# Replacements in a minibinder against a Lachnospiraceae DUF3168 protein

The target was a DUF3168 domain-containing protein from Lachnospiraceae.

Target sequence: MTKELSIEKIKKELIDKISNNSDILEYFENYLQGEEYHKHCLKEYGMKYIKDNFIFANDMSMSDNGNFISVEVNEEEGTSLDGIKMYYRVIIMVTLEDYKDIDTISVLLGKIATELYPDRFSYKNTVYYHKNRKQPARVIKFTVG

Starting minibinder sequence: SLSDEEYGALAFEVSLAAVATNSEEEKARLKKILYQIFKKISPESTKAIVERRLEKAGDNKRVKRGLYFAAGLAALAQ

Co-folded model of the target and the binder:
Amino acid sequence: MTKELSIEKIKKELIDKISNNSDILEYFENYLQGEEYHKHCLKEYGMKYIKDNFIFANDMSMSDNGNFISVEVNEEEGTSLDGIKMYYRVIIMVTLEDYKDIDTISVLLGKIATELYPDRFSYKNTVYYHKNRKQPARVIKFTVG
Amino acid sequence: SLSDEEYGALAFEVSLAAVATNSEEEKARLKKILYQIFKKISPESTKAIVERRLEKAGDNKRVKRGLYFAAGLAALAQ
């Protein structure tokens, strides 16, 4: 199945897949049991609460938020055998207040990326330290196009 | 005295400050202020104010975080 790629389409496909992944949702549901106001918001707003507060379709690298998954997509110009070609650089970041879960969620995010874009290349999964945080983030980068 | 809408606007500003701070001490202090404000607003008004503001927020994630924080604390205070 051939699809035209775009920044908006890649973001939507990734966010939809992430937001519907049962293991990722289970993590946030369990995390939200830790404080009463989270429990009330989850009861009242359901999955919208998780999507609105923890899953973002934009650059969050400068955010002070200690608990999110984000998807950023940028166009990049590259050179191929046929001249100049446009590629899409995808950056998925995850940071969680429970540091032990970052690696588990990062693996799930990598599987999602590979399932959606089996022809992706220049794949990296690295640790990133936020400026004002005590705990690291995982950053998955890859290119499609 | 202030109307429910005026208290709601104040609660929202305090909630924005609370979600923006990295200081656990400051966040705790702002939560206490929010509890006091929400004791002065009826539960019905609070729900209406939050829902209206969430609808107007669109894709503004900072505003939404503040509104959800306020809504959750209001449920606890009321």

Every structure and binding outcome described here was computed, not measured.

## A18V

A18V was predicted to bind worse than the starting sequence. The binder's Ala18, in helix 1, had no consistent contact with the target, yet with valine there the complex could not be modelled with confidence. The contacts did not explain this, though a β-branched side chain may have fitted poorly within the binder's own fold.

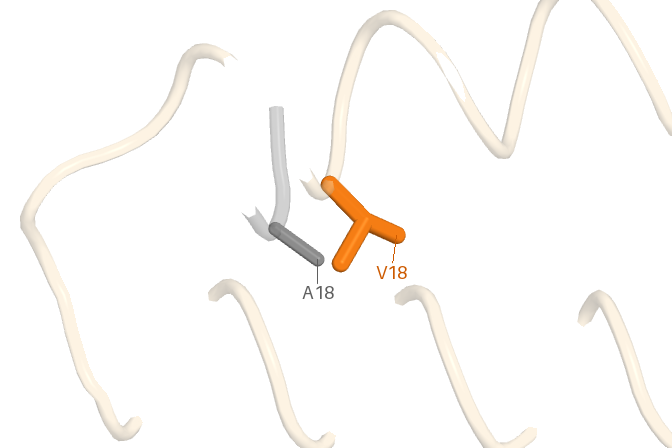
A18V, with no target residue near enough to draw; close-ups show old side chains in gray, new ones in orange and target residues in blue. Dashes in these pictures mark polar contacts in a single prediction; a bond that most other predictions lack is treated as absent in the text.

## A20S

A20S left predicted binding essentially unchanged. The binder's Ala20, also in helix 1, only grazed the target's Asp64. Serine added a hydroxyl that could in principle hydrogen bond to a carboxylate, but the contact remained just as faint.

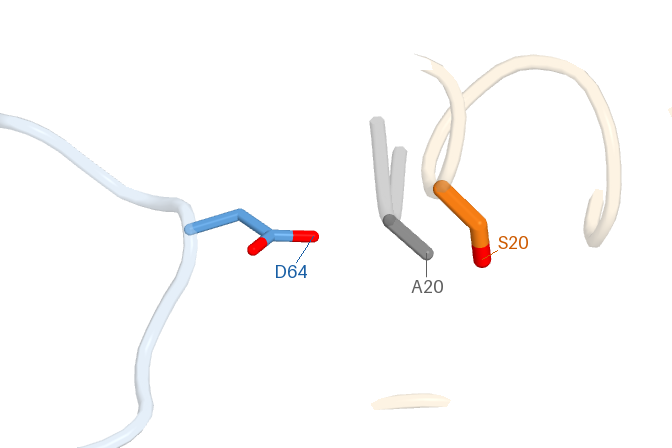
A20S beside the target's Asp64.

## N22S

The N22S variant was predicted to bind about as well as the parent sequence, still the starting design. The binder's loop residue Asn22 brushed the target's Asp64, and the shorter serine made no lasting contact. So marginal an interaction apparently had little to contribute.

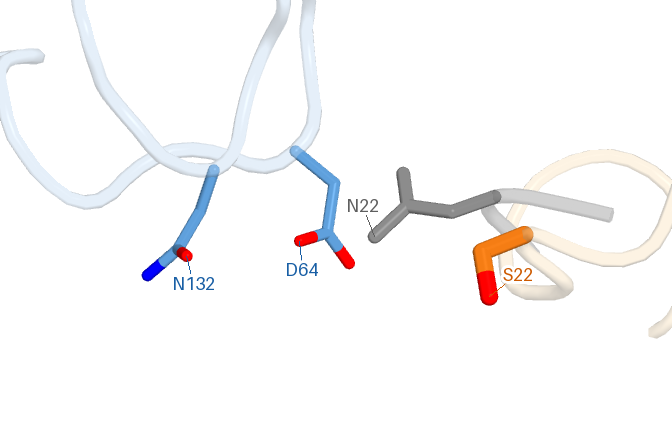
N22S with the target's Asp64 and Asn132.

## K47N

Predicted binding was far worse with K47N. The binder's Lys47, in helix 3, made only light contact with the target's Glu44, and the asparagine variant had no reliable placement on the target. Asparagine is shorter, neutral and less favorable in a helix, so lost reach, charge or helix stability could each have mattered more than that light contact suggested.

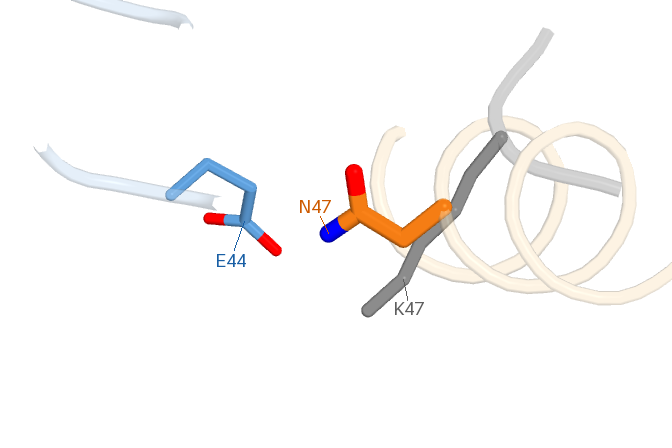
K47N next to the target's Glu44.

## K61Y

K61Y was predicted to bind far better and became the parent sequence. In helix 4 of the binder, Lys61 had rested against the target's Phe56. Tyrosine kept that contact, extended it to the target's Asn58 and Asp64, and hydrogen bonded to Asp64. Its broad ring probably covered this target loop better than a flexible lysine could.

Nearby contacts changed too. The binder's Arg62 gained a salt bridge with the target's Asp64, while the binder's Arg65 lay against the target's Phe56 and hydrogen bonded to the backbone of its Asn53. A close approach of like charges, between the binder's Lys64 and the target's Lys48, disappeared.

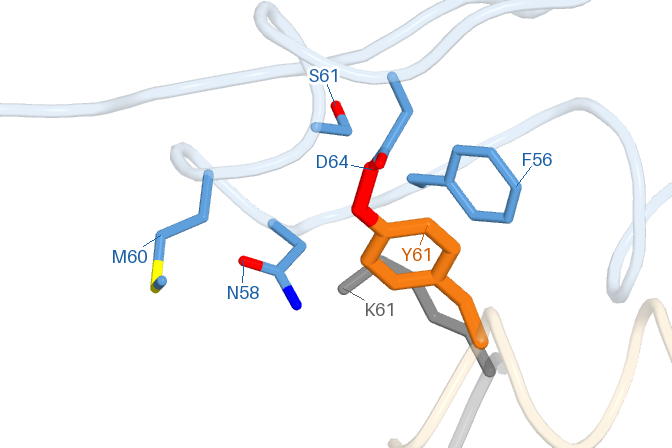
K61Y with the target's Phe56, Asn58, Met60, Ser61 and Asp64.

## E24L

Adding E24L to the new parent sequence made no real difference to predicted binding. The binder's Glu24, in helix 2, just reached the target's Lys134, while leucine had no persistent partner. The opposite charges had presumably been too loosely associated to matter.

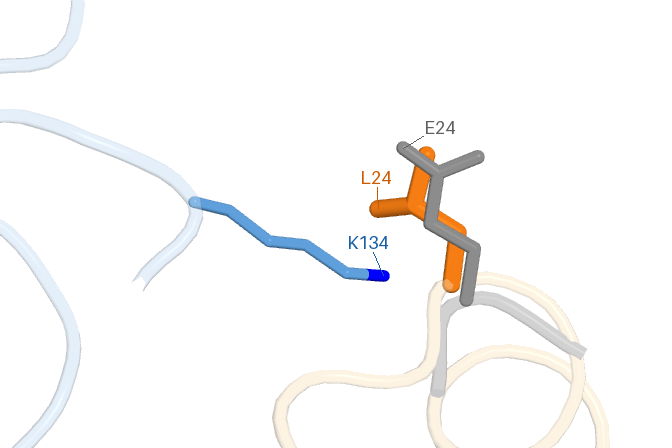
E24L near the target's Lys134.

## Y68E

The Y68E variant was predicted to bind far worse. The binder's Tyr68, in helix 4, nestled against the target's Tyr45, Tyr49, Asp52 and Asn53 and hydrogen bonded to Asp52. With glutamate, the binding arrangement became uncertain. The replacement removed a ring from an aromatic patch and put a negative charge where a hydroxyl had met a carboxylate, and both changes were plausibly costly.

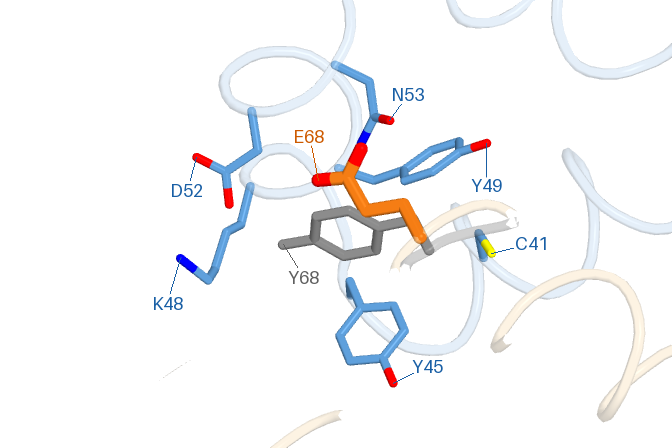
Y68E laid onto the parent sequence's pose, with the target's Cys41, Tyr45, Lys48, Tyr49, Asp52 and Asn53.

## L73I

With L73I, predicted binding stayed about level. Leucine and isoleucine at this position in the binder's helix 4 both skimmed the target's Tyr37. They share size and hydrophobicity, and so light a contact seemed insensitive to where the side chain branched.

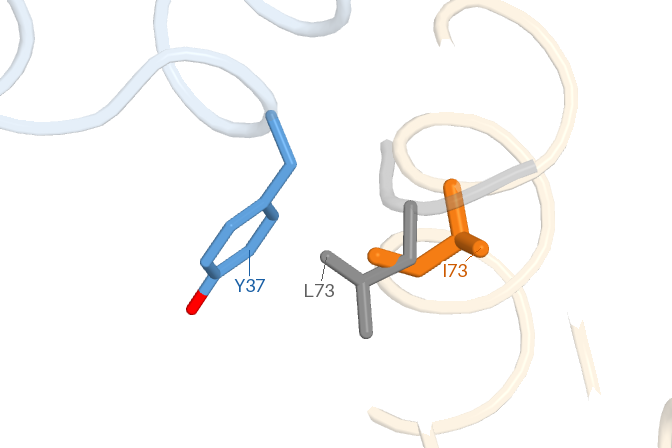
L73I beside the target's Tyr37.

## G72N

G72N was predicted to bind far worse than the parent sequence. The binder's Gly72, in helix 4, lightly touched the target's Tyr37 and Cys41, and asparagine left the complex without a dependable pose. Glycine probably allowed the two helices to approach closely, leaving no room for an amide side chain. A residue with little contact can matter because of the space it leaves free.

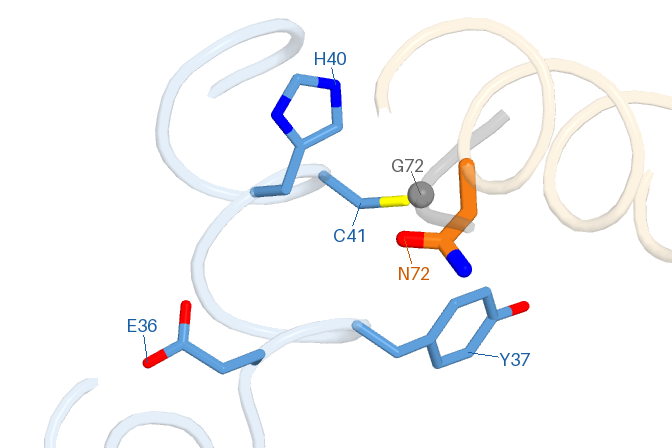
G72N facing the target's Glu36, Tyr37, His40 and Cys41.

## F69V

Predicted binding was also far worse for F69V. The binder's Phe69, in helix 4, leaned on the target's Tyr37, whereas valine made no stable contact. The binder's Tyr61 also stopped packing against the target's Asp64. Valine was probably too short to reach Tyr37, and its β-branching may have suited the helix poorly.

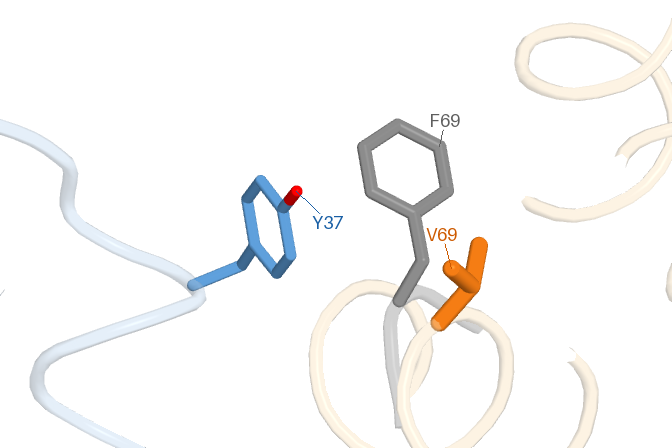
F69V with the target's Tyr37.

## A20L

The A20L variant was expected to bind much like the parent sequence. In this background the binder's Ala20 grazed the target's Asn65, and the larger leucine did no more. Together with the earlier serine result, this suggested a tolerant position at the edge of the interface.

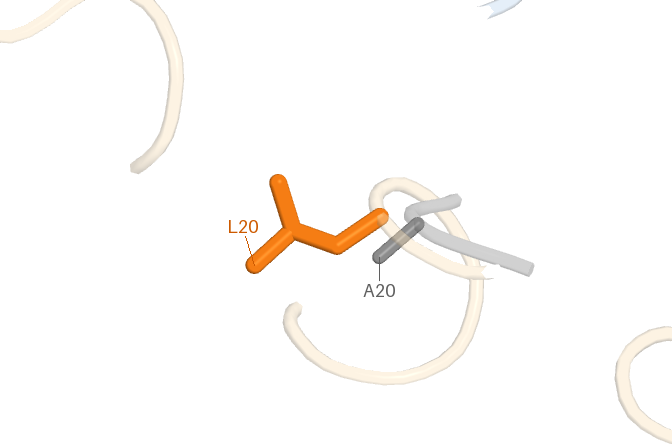
A20L, with no target residue close enough to be drawn.

## N22Q

N22Q had no appreciable effect on predicted binding. In the current parent sequence, the binder's Asn22 hydrogen bonded to the target's Asn65 and made a backbone hydrogen bond with the target's Lys134. The longer glutamine exchanged these for glancing contacts with the target's Ser63, Asp64 and Asn132. Exposed hydrogen bonds compete with water, which may explain why losing them cost so little.

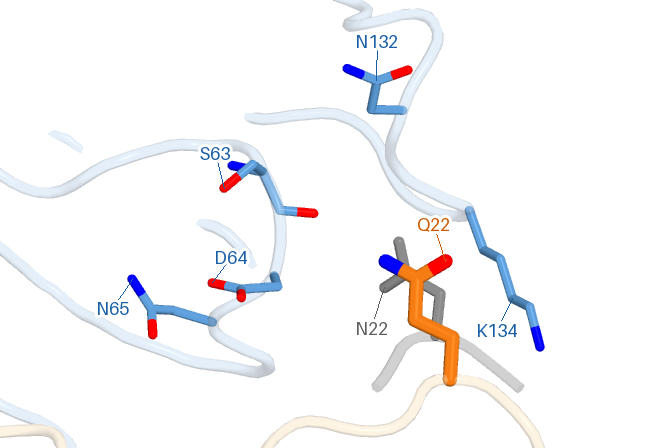
N22Q among the target's Ser63, Asp64, Asn65, Asn132 and Lys134.

## F69R

F69R was predicted to bind better, making K61Y/F69R the parent sequence. Like phenylalanine, the binder's Arg69 lay against the target's Tyr37. Arginine has a long chain and a flat, charged end that can sit favorably against an aromatic ring. Compared with valine, this suggested that the position needed reach more than it needed a ring of its own.

The binder's helix 3 contacts shifted as well. Its Lys47 traded a salt bridge with the target's Glu44 for a hydrogen bond to that residue's backbone and packing against the target's Glu44 and Tyr45. The binder's Glu51 also no longer sat close to the like-charged Glu44. The gain may therefore have arisen partly away from the replacement.

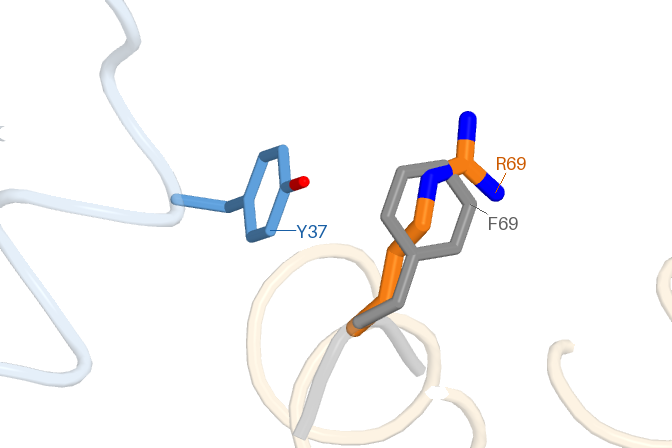
F69R against the target's Tyr37.

## T46V

Made on this parent sequence, T46V was predicted to bind far worse. Threonine and valine, in the binder's helix 3, both had only slight contact with the target's Tyr45. However, the binder's Lys47 went back from its backbone hydrogen bond to a salt bridge with the target's Glu44, and the binder's Glu51 lost its packing against Tyr45. The two side chains are similar in shape, so the threonine hydroxyl may have helped position helix 3, although the contacts did not account for the size of the drop.

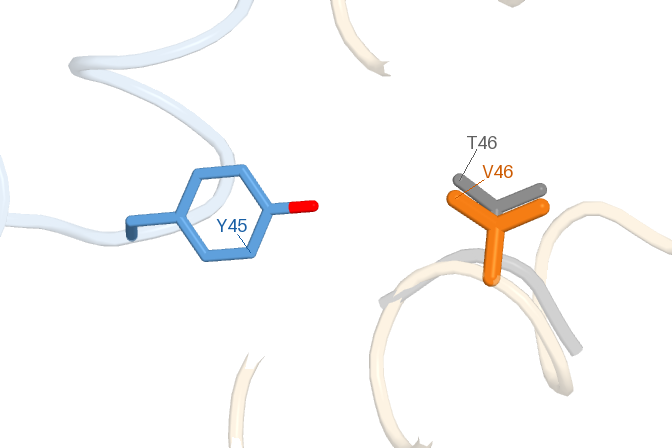
T46V near the target's Tyr45.

## Y61Q

Y61Q gave far worse predicted binding. The binder's Tyr61 now lay across the target's Phe56, Met60 and Asp64, still hydrogen bonding to Asp64. Glutamine kept the Phe56 contact and hydrogen bonded to the backbone of the target's Ile55 and Ala57, but lost Met60 and Asp64. The binder's Lys64 again came close to the target's Lys48. The new hydrogen bonds apparently could not make up for the ring's coverage.

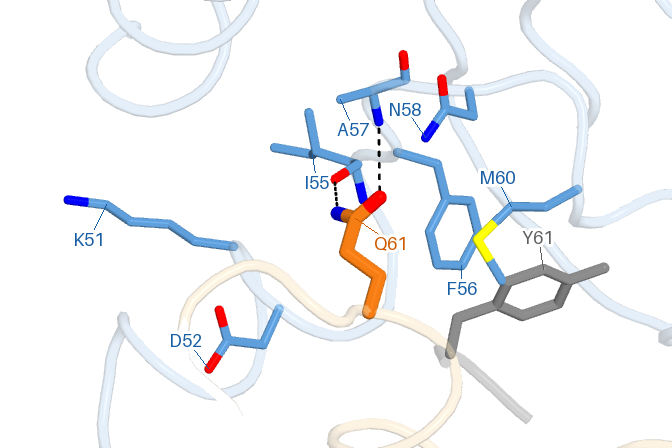
Y61Q with the target's Lys51, Asp52, Ile55, Phe56, Ala57, Asn58 and Met60.

## Y61F

The Y61F variant was predicted to bind about as well as the parent sequence, which kept its tyrosine. Phenylalanine retained the contacts with the target's Phe56 and Met60 while losing those with Asp64, pointing to the ring as more important than the hydroxyl.

The binder's Arg65 also lost its Phe56 contact and its hydrogen bonds to the backbone of the target's Asn53 and Asn67. The binder's Leu54 gained packing against the target's Lys48, and the binder's Lys64 approached that same lysine. Since this like-charge pairing was tolerated here, it was unlikely to explain the glutamine result alone.

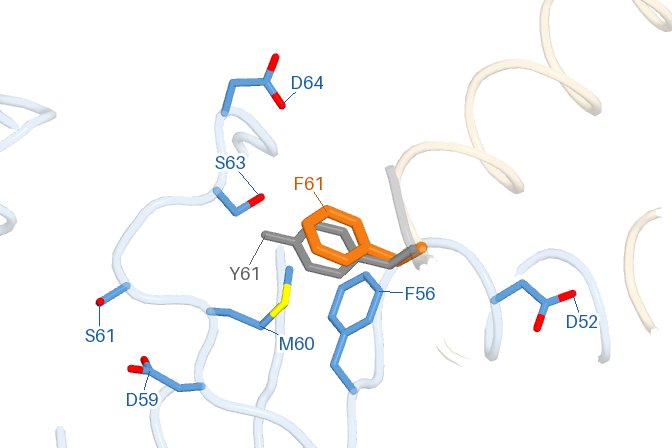
Y61F with the target's Asp52, Phe56, Asp59, Met60, Ser61, Ser63 and Asp64.

## Y61K

Restoring the original lysine with Y61K was predicted to bind worse. The binder's Lys61 rested against the target's Asp52 and Phe56 and hydrogen bonded to the backbone of its Lys51 and Ile55, but gave up Met60 and Asp64. The binder's Arg65 lost its hydrogen bonds to the target backbone, and its Lys47 stopped packing against the target's Glu44. The binder's Leu54 and Lys64 again met the target's Lys48. Across this series, aromatic coverage that included Met60 tracked the outcome better than hydrogen bonding did.

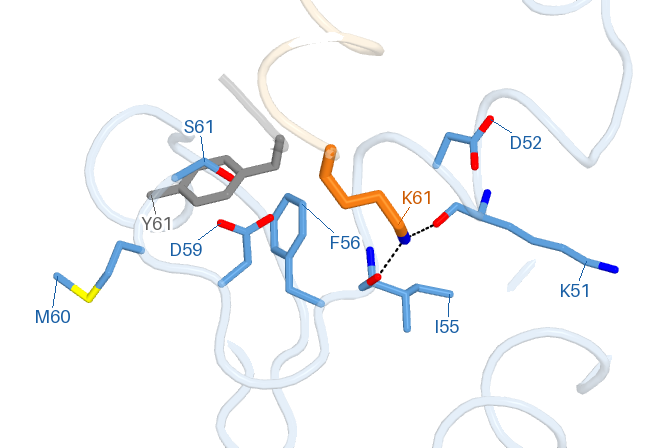
Y61K with the target's Lys51, Asp52, Ile55, Phe56, Asp59, Met60 and Ser61.

## R62S

R62S left predicted binding about where it was. The binder's Arg62, in helix 4, formed a salt bridge with the target's Asp64, which serine only brushed. The binder's Tyr61 also lost its hydrogen bond to Asp64. As with Y61F, polar contacts to this aspartate appeared dispensable.

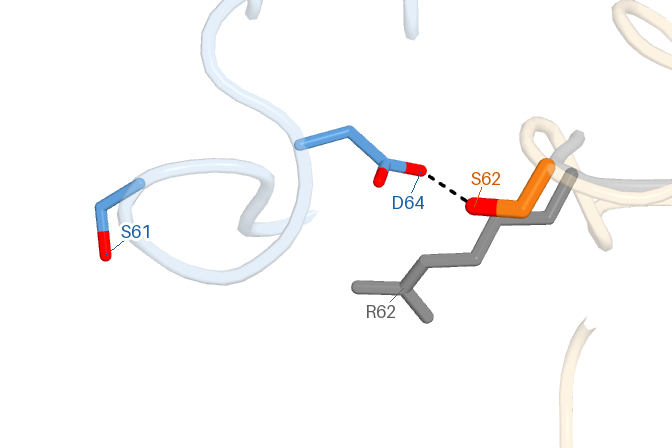
R62S with the target's Ser61 and Asp64.

## The best design and what the target favors

The best design was K61Y/F69R, which was predicted to bind far better than the starting sequence and had a confidently modelled interface.

Final sequence: SLSDEEYGALAFEVSLAAVATNSEEEKARLKKILYQIFKKISPESTKAIVERRLEKAGDNYRVKRGLYRAAGLAALAQ

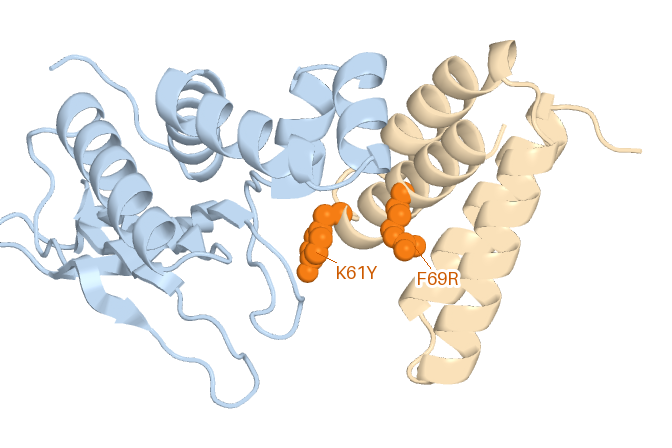
The final complex, with the target in pale blue, the binder in pale orange and the side chains that differ from the start as orange spheres.

The predictions favored an interface carried by the binder's helix 4. Binder position 61 was best served by an aromatic ring, tyrosine or phenylalanine, over the target's Phe56 and Met60. Position 68 favored keeping tyrosine, set among the target's Cys41, Tyr45, Tyr49, Asp52 and Asn53 and hydrogen bonded to Asp52. Position 69 needed enough length to reach the target's Tyr37, with arginine ahead of phenylalanine, and position 72 favored glycine.

In the binder's helix 3, the predictions favored keeping Thr46 and Lys47 beside the target's Glu44 and Tyr45. The binder's Lys64 salt bridge to the target's Asp52, and its Ala75 and Leu76 contacts around the target's Glu36, Tyr37 and His40, were present in both the starting and final designs but went untested.

Binder positions 20, 22, 24, 62 and 73 tolerated the replacements tried, and peripheral hydrogen bonds and salt bridges often counted for little. The predictions argued against valine at binder positions 18, 46 and 69, asparagine at 47 and 72, glutamate at 68, and flexible polar side chains in place of the ring at 61.